# Reshaping a nanobody against a Ceratobasidium ABM domain protein

The target was an ABM domain-containing protein from Ceratobasidium sp. AG-Ba, possibly just one domain of it: MDTNLENLKGKIILHGHITAKEGQAERLQGLAKDIHDYALAGNEPGCLAHKLCRNGNDFLVFEEFASVEAVKAHRESPPFQAFLSEIEGGALSTGPPQMAFYEEV

The starting binder was this nanobody: DVQLQASGGGSVQAGGSLRLSCVASQNLSPNALMGWYRQVPGSQRERVALIMEYFLYYAGSVEGRFTISRDNAKNSIYLQMNNLKPEDSAVYYCRALEDKIYWGQGTQVTVSS

Predicted structure:
């Protein structure tokens, strides 16, 4: 399994989906909101767009990055690391995020 | 319960390569979050690489040098470690999260300068 991230050139379009376990949606939203707010507050100049969406226990993120390097920087951010630690704990979500990467056409 | 068996550690000189393997005793869901972690004595385990069906993560210190992969037919994950540095020396552990957390036994990697 690979993301095909290294094969994409220029601007990267990403969407992700994650489902909170029953009773965990507010906690997941808070963690995801921290990622969103950090990226858009000027900490990640390569994050061109970030939309965080919710329907019940289901969360969607739509993201736009200037480059592969911007995606890597996003994943090393402190709130992203905190989110990973919660996912690794196994109590927050039904599984890790499902993600796919695209080039804009 | 799932048993994880890690292997492939050893001693190499800086610039060398090693491939770690981790075999699960039974099939794991494609949604299982699997990964490699490492620990130097006196420190906490640190995340090295994660893999699941649509998700791939590498720690910044190993990006571009390490590659995690998964072979579902063999119930295995691998860590290809290229251009090894002395700071990569550690005990490496594989981990799976499915219905609960499973850890493999550590395998020692030693990189000499």
């Amino acid at each position: 399994m690979d993301t095909n991230l290294e094969n994409l050139k220029g601007k990267i379009i990403l969407h992700g989906h994650i489902t909170a376990k029953e009773g965990q949606a507010e906690r997941l939203q808070g963690l995801a909101k921290d990622i969103h707010d950090y990226a858009l507050a000027g900490n990640e100049p390569g994050c061109l767009a970030h939309k965080l969406c919710r329907n019940g226990n289901d969360f969607l993120v739509f993201e736009e990055f200037a480059s592969v390097e911007a995606v890597k920087a996003h994943r090393e951010s402190p709130p992203f690391q905190a989110f990973l630690s919660e996912i690794e704990g196994g109590a927050l979500s039904t599984g890790p995020p499902q993600m796919a990467f695209y080039e804009e056409v | 319960d799932v048993q994880l068996q890690a292997s492939g550690g050893g001693s190499v000189q800086a610039g060398g390569s090693l491939r770690l393997s981790c075999v699960a005793s039974q099939n794991l869901s494609p949604n299982a979050l699997m990964g490699w972690y490492r620990q130097v004595p006196g420190s906490q385990r640190e995340r090295v690489a994660l893999i699941m069906e649509y998700f791939l993560y590498y720690a910044g210190s190993v990006e571009g040098r390490f590659t995690i992969s998964r072979d579902n037919a063999k119930n295995s994950i691998y860590l290809q470690m290229n251009n090894l540095k002395p700071e990569d020396s550690a005990v490496y552990y594989c981990r799976a999260l499915e219905d609960k957390i499973y850890w493999g036994q550590g395998t020692q990697v030693t990189v000499s300068s």

Our site spanned the target's helical residues from Lys72 to Glu88, a loop carrying Pro96, and the strand at Gln98 and Met99. Numbering runs sequentially along each chain, without an antibody scheme. Nobody measured binding: every structure and outcome here came from a computational model.

## 1. Leu50 and Tyr57

We begin in CDR2, with phenylalanine in place of Leu50 and arginine in place of Tyr57. Both original residues rested on the target's Leu84, and the tyrosine hydrogen-bonded to its Gln81.

Predicted binding was much weaker, with no reliable pose. Extra bulk or charge beside that leucine may have been disruptive.

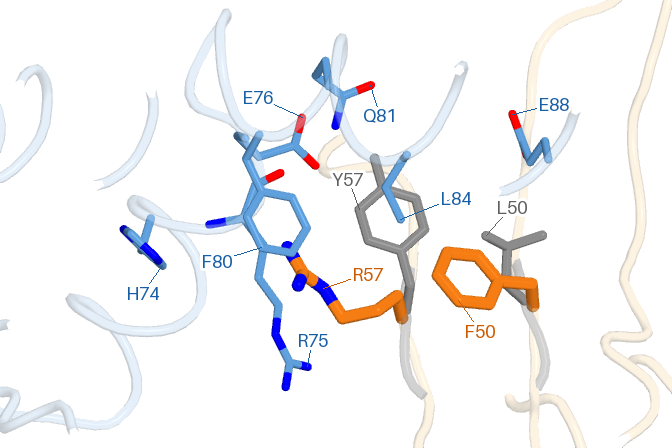
Phe50 and Arg57 overlaid on the earlier pose near target Gln81 and Leu84, with old side chains gray, new ones orange and the target blue. Dashes in these pictures mark polar contacts in a single prediction; the text follows the consensus of the predictions, so the two can differ.

## 2. Met52 and Leu97

Next came phenylalanine in place of Met52, which touched the target's Pro96, and alanine in place of CDR3's Leu97, which touched its Ile87.

Predicted binding hardly changed. In a shifted pose, Phe52 covered the target's Ile87, Gly95 and Pro96, perhaps offsetting the nonpolar contact given up by Ala97.

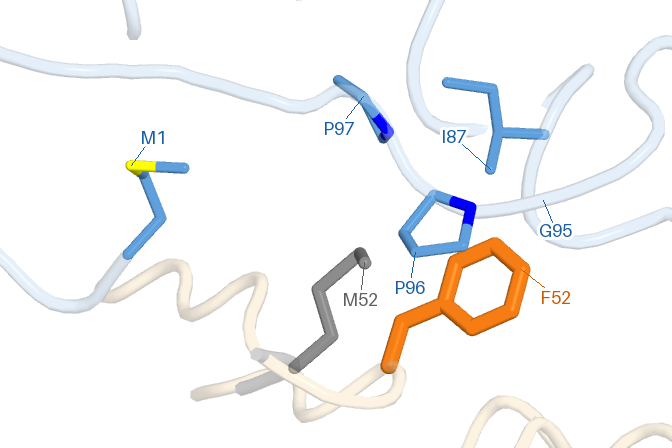
Phenylalanine in place of Met52, near target Ile87, Gly95 and Pro96.

## 3. Leu28 and Tyr54

This candidate had phenylalanine in place of both Leu28, a CDR1 residue without steady target contact, and Tyr54, which lay against the target's Met99.

The model gave about the same binding. Phe54 spread onto the target's Thr3, Ala100 and Phe101, but binder Tyr57 lost its hydrogen bond to Gln81, possibly an even trade.

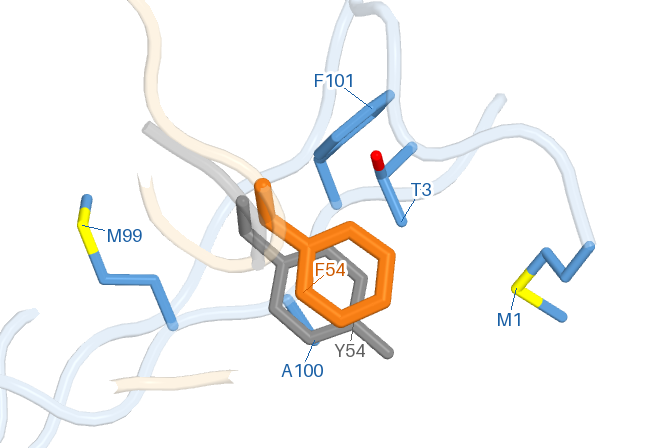
Phenylalanine in place of Tyr54, near target Thr3, Met99 and Phe101.

## 4. Leu56 and Tyr57

Here we had valine in place of Leu56, which touched the target's Thr3, and isoleucine in place of Tyr57, the partner of its Gln81 and Leu84.

Predicted binding held level. Val56 made no lasting contact and Ile57 only grazed the helix, so the tyrosine's hydrogen bond seemed dispensable at this stage.

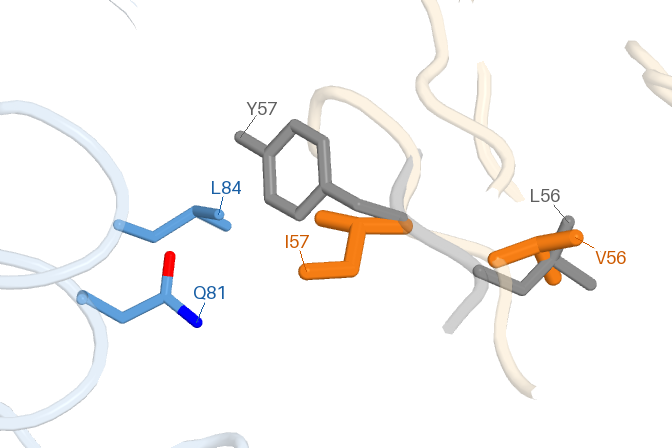
Valine in place of Leu56 and isoleucine in place of Tyr57, with target Gln81 and Leu84.

## 5. Ile51 and Tyr58

Now consider valine in place of Ile51 and lysine in place of Tyr58, CDR2 residues that had no consistent target contact.

Predicted binding weakened, and the pose became uncertain. The contacts don't explain it, though these residues may have supported the loop's shape.

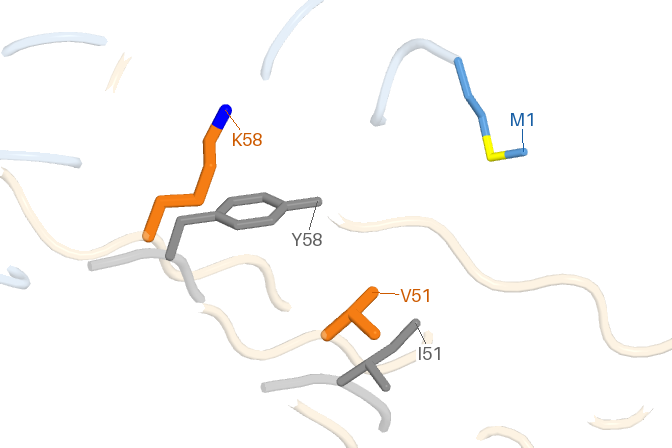
Valine in place of Ile51 and lysine in place of Tyr58, with target Met1.

## 6. Asn31 and Ile51

This candidate carried tyrosine in place of Asn31, which brushed the target's Pro96 and Gln98, and leucine in place of the noncontacting Ile51.

There was no appreciable change in predicted binding. Tyr31 settled against the target's Gln98, an apparently unrewarded contact, and Leu51 stayed clear of the interface.

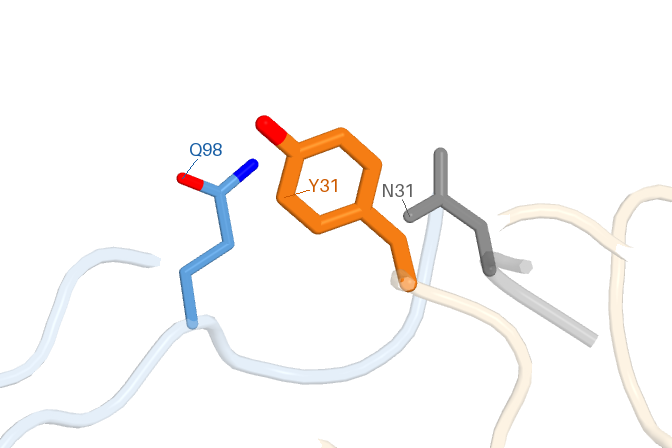
Tyrosine in place of Asn31, beside target Gln98.

## 7. Glu53 and Tyr57

Then came tyrosine in place of Glu53, which touched the target's Met1, and glycine in place of Tyr57, which lay along its Gln81 and Leu84.

Modelled binding was weaker, without a dependable pose. Since isoleucine had been tolerated at 57, glycine's flexibility was a plausible cause, but so was the new ring at 53.

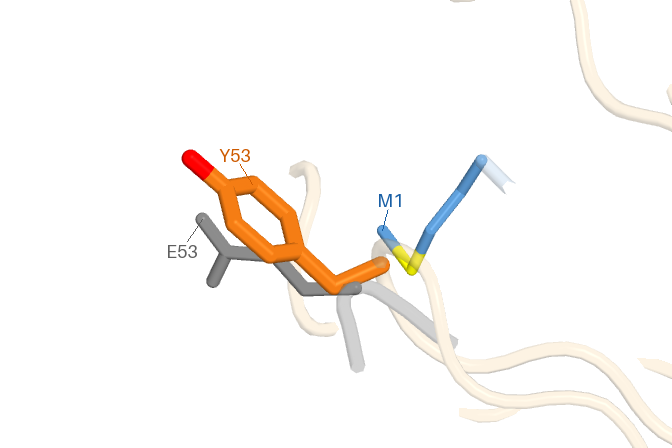
Tyrosine in place of Glu53, overlaid on the earlier pose near target Met1.

## 8. Met52 and Ile101

We next had isoleucine in place of Met52, the neighbor of target Pro96, and phenylalanine in place of Ile101, a CDR3 residue skimming the target's Glu88 and Gly89.

Predicted binding fell sharply, and the model could not place the binder reliably. Branching near the backbone at 52, or crowding at 101, might have been responsible.

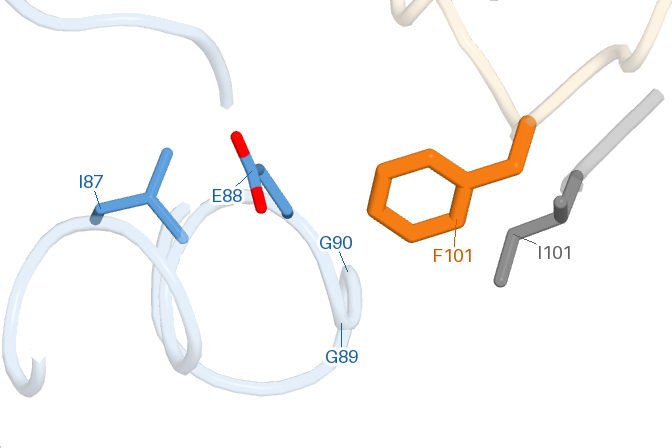
Phenylalanine in place of Ile101, near target Glu88 and Gly89.

## 9. Leu28 and Lys100

Phenylalanine in place of Leu28 returned, with aspartate in place of CDR3's Lys100. Neither original residue steadily touched the target.

Predicted binding was stronger, and the current lead, until now the starting design, took on both substitutions. Neither new residue made steady contact, although binder Leu56 now met the target's Glu6. An indirect effect of charge or loop shape was possible, but the contacts offered no clear explanation.

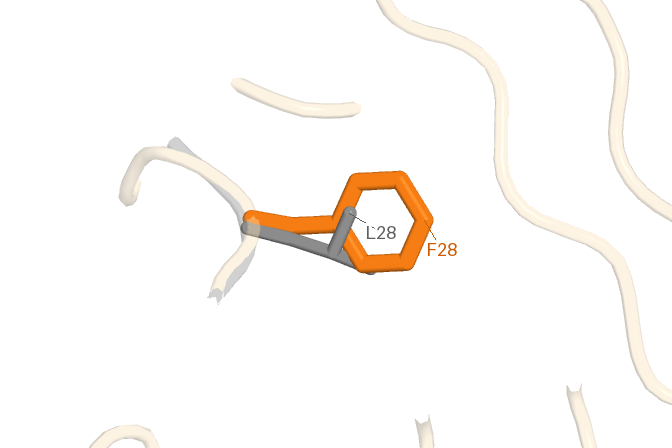
Phenylalanine in place of Leu28, with no target residue close enough to draw.

## 10. Leu50 and Phe55

On that background came isoleucine in place of Leu50, which touched the target's Leu84, and arginine in place of Phe55, which nestled against its Arg75, Phe80 and Leu84.

Much weaker binding was predicted, with no trustworthy pose. Arginine probably suited this largely nonpolar patch badly, especially beside another arginine, though Ile50 may have contributed.

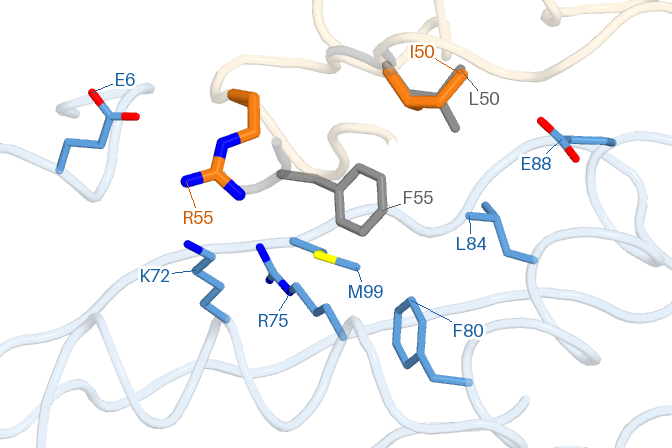
Isoleucine in place of Leu50 and arginine in place of Phe55, overlaid on the earlier pose near target Arg75, Phe80 and Leu84.

## 11. Leu56 and Asp99

This candidate put histidine in place of Leu56, which touched the target's Glu6, and lysine in place of Asp99, which grazed its Thr94.

Predicted binding came out weaker. His56 made a backbone hydrogen bond to the target's Arg75, while binder Tyr54 lost its own. Lys99 found no steady partner, but its positive charge may have been unhelpful near this acidic target.

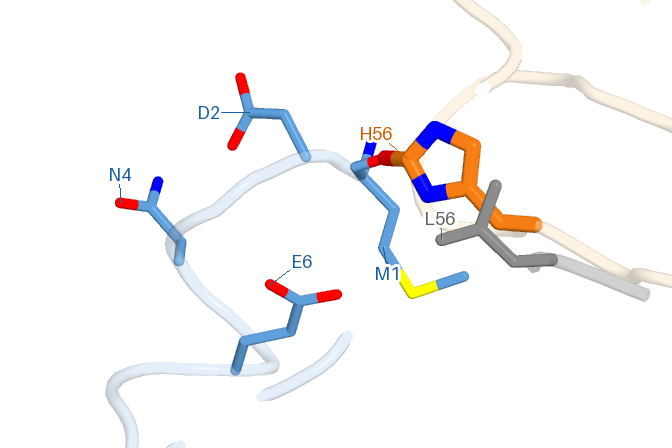
Histidine in place of Leu56, near target Asp2, Asn4 and Glu6.

## 12. Leu33 and Met52

Here the substitutions were methionine in place of CDR1's Leu33 and alanine in place of Met52. Both old residues touched the target's Pro96, and Met52 also reached its Pro97 and Met99.

Predicted binding was far stronger, making this the current lead. The pose shifted, with Met33 spanning the target's Ile87, Glu88 and Pro96, and Ala52 staying on Pro96. Binder Phe55 reached that proline too, and Tyr54 formed a backbone-to-backbone hydrogen bond with the target's Met99. The small alanine may have let CDR2 settle against the strand, though neither substitution was tested alone.

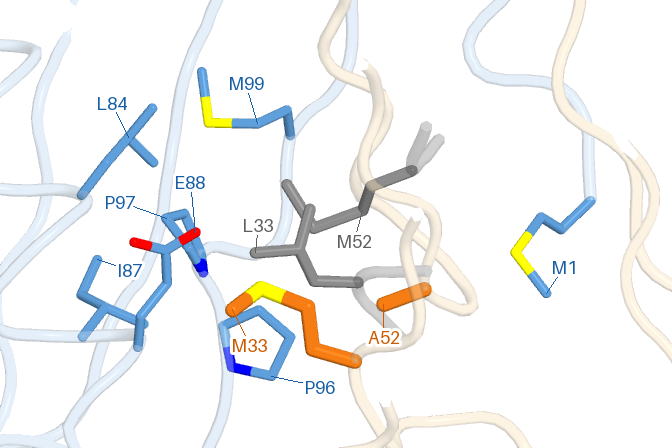
Methionine in place of Leu33 and alanine in place of Met52, near target Ile87, Glu88 and Pro96.

## 13. Tyr54 and Phe55

Next were asparagine in place of Tyr54 and serine in place of Phe55. The tyrosine lay on the target's Gln98 and bonded to Met99's backbone, while the phenylalanine contacted its Leu84, Pro96, Pro97 and Met99.

The computed binding was much weaker. Asn54 hydrogen-bonded to Gln98, but the backbone link vanished and Ser55 hardly reached the target. A new polar bond apparently could not replace that link and the aromatic packing.

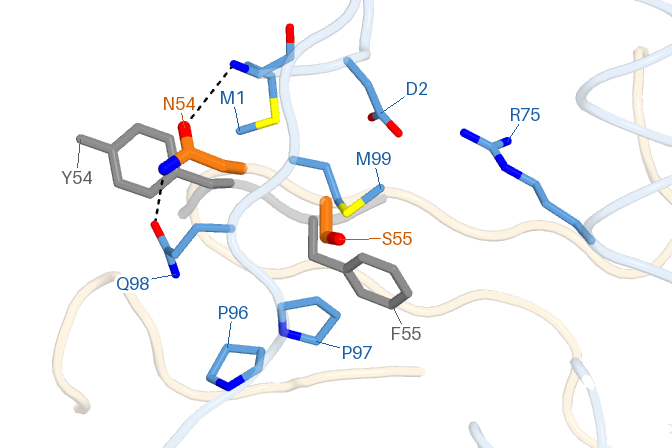
Asparagine in place of Tyr54 and serine in place of Phe55, near target Pro97, Gln98 and Met99.

## 14. Asn31 and Met33

This candidate had aspartate in place of Asn31, which rested on the target's Pro96, and leucine in place of Met33, which spanned its Ile87, Glu88 and Pro96.

Predicted binding was essentially unchanged, so the current lead stayed. Asp31 only brushed Pro96, and Leu33 touched that proline alone. Methionine's extra reach seemed optional, pointing toward Ala52 as the larger contributor in candidate 12.

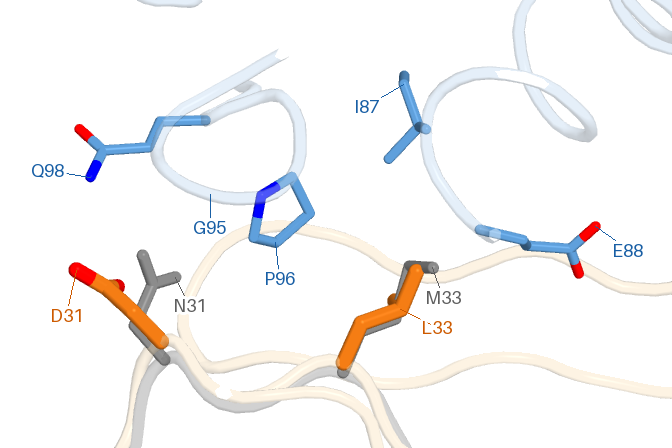
Aspartate in place of Asn31 and leucine in place of Met33, near target Ile87, Glu88 and Pro96.

## 15. Phe55 and Ala59

Now take leucine in place of Phe55, which bridged the target's Leu84 and its Pro96 to Met99 stretch, and glycine in place of Ala59, which skimmed its Glu76.

Predicted binding dropped steeply. Leu55 retained only the target's Pro97, while Gly59 still skimmed Glu76. A nonpolar side chain alone seemed insufficient at 55, although glycine might also have loosened the loop.

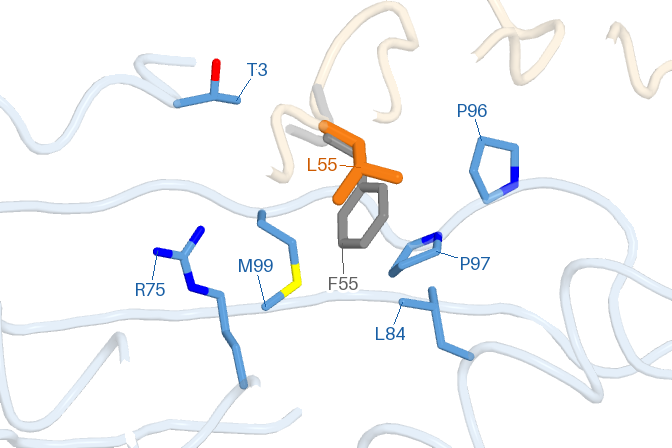
Leucine in place of Phe55, near target Leu84, Pro96, Pro97 and Met99.

## 16. Tyr54 and Phe55

We then had phenylalanine in place of Tyr54, on the target's strand, and methionine in place of Phe55, between that strand and its Leu84.

The prediction was for far weaker binding, with no settled pose. Phe54 had been tolerated in an earlier background, so suspicion fell mainly on losing the flat, rigid ring at 55.

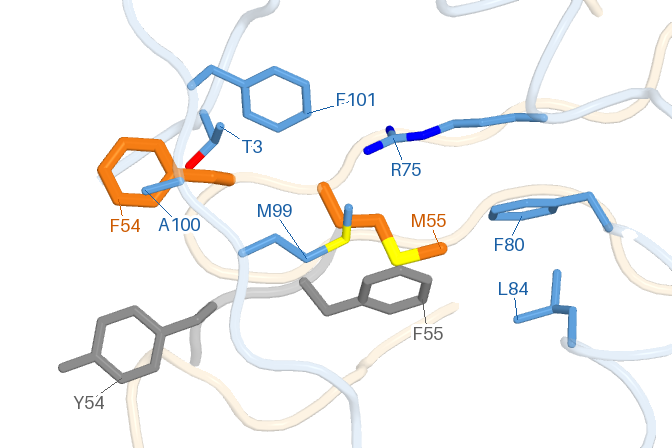
Phenylalanine in place of Tyr54 and methionine in place of Phe55, near target Phe80, Leu84 and Met99.

## 17. Met33 and Arg95

This candidate combined asparagine in place of Met33 with lysine in place of CDR3's Arg95. Both originals pressed against the target's Glu88, and the arginine hydrogen-bonded to its backbone.

Binding was predicted to be much weaker. Lys95 kept the hydrogen bond but lost the packing, and Asn33 touched only the target's Pro96. Leucine had managed with that same reach, so polarity at 33 or losing arginine's broad, flat end was the likelier problem.

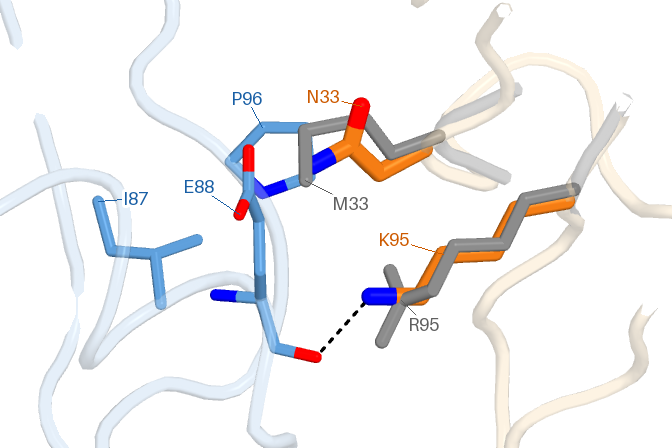
Asparagine in place of Met33 and lysine in place of Arg95, near target Ile87, Glu88 and Pro96.

## 18. Leu56 and Ala59

Here we had proline in place of Leu56, whose backbone hydrogen-bonded to the target's Arg75, and isoleucine in place of Ala59, which grazed its Glu76.

Predicted binding was again far weaker. Neither new residue held a contact, and the pose moved, costing binder Arg47 its hold on the target's Gln81 and Leu84. Proline's constrained backbone or isoleucine's bulk may have distorted CDR2.

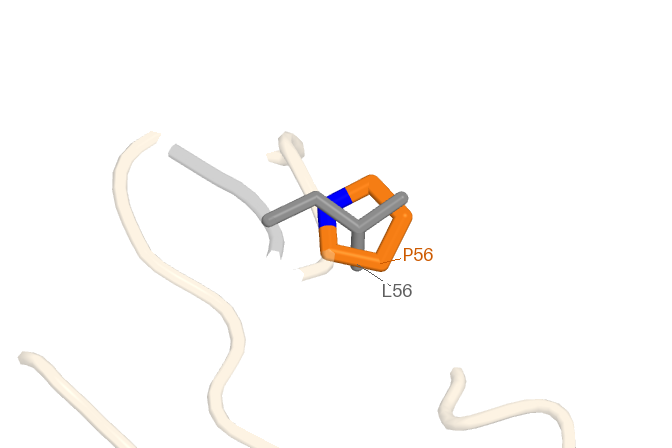
Proline in place of Leu56, with no target residue close enough to draw.

## What this target wants

Candidate 12 was the best overall, with a confidently modelled interface and far stronger predicted binding than the start. It carried Phe28, Met33, Ala52 and Asp100: DVQLQASGGGSVQAGGSLRLSCVASQNFSPNAMMGWYRQVPGSQRERVALIAEYFLYYAGSVEGRFTISRDNAKNSIYLQMNNLKPEDSAVYYCRALEDDIYWGQGTQVTVSS

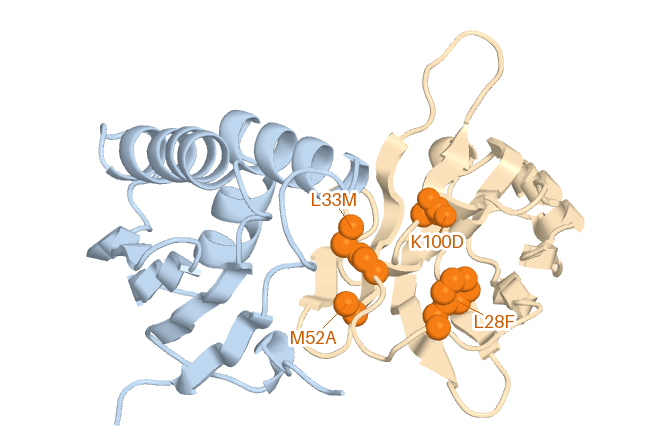
The final complex, with the target pale blue, the binder pale orange and the substituted side chains as orange spheres.

The predictions favored phenylalanine at binder position 55, bridging the target's Leu84, Pro96, Pro97 and Met99. They also favored alanine at 52 and methionine or leucine at 33, both against the target's Pro96, and an aromatic residue at 54, where tyrosine's backbone paired with the target's Met99.

Along the helices, binder Tyr37, Arg47 and Arg95 gathered around the target's Glu88, with Arg47 forming a salt bridge. Binder Tyr57 hydrogen-bonded to the target's Glu76 and Gln81, and Glu63 paired with its Lys72. These framework residues, at 37, 47 and 63, were never varied, so their importance rested on contacts alone.

Substitutions always came in pairs, which leaves individual blame uncertain. Still, the predictions argued against replacing Phe55, Leu50 or Arg95, putting a polar residue at 33, or introducing glycine or proline into CDR2.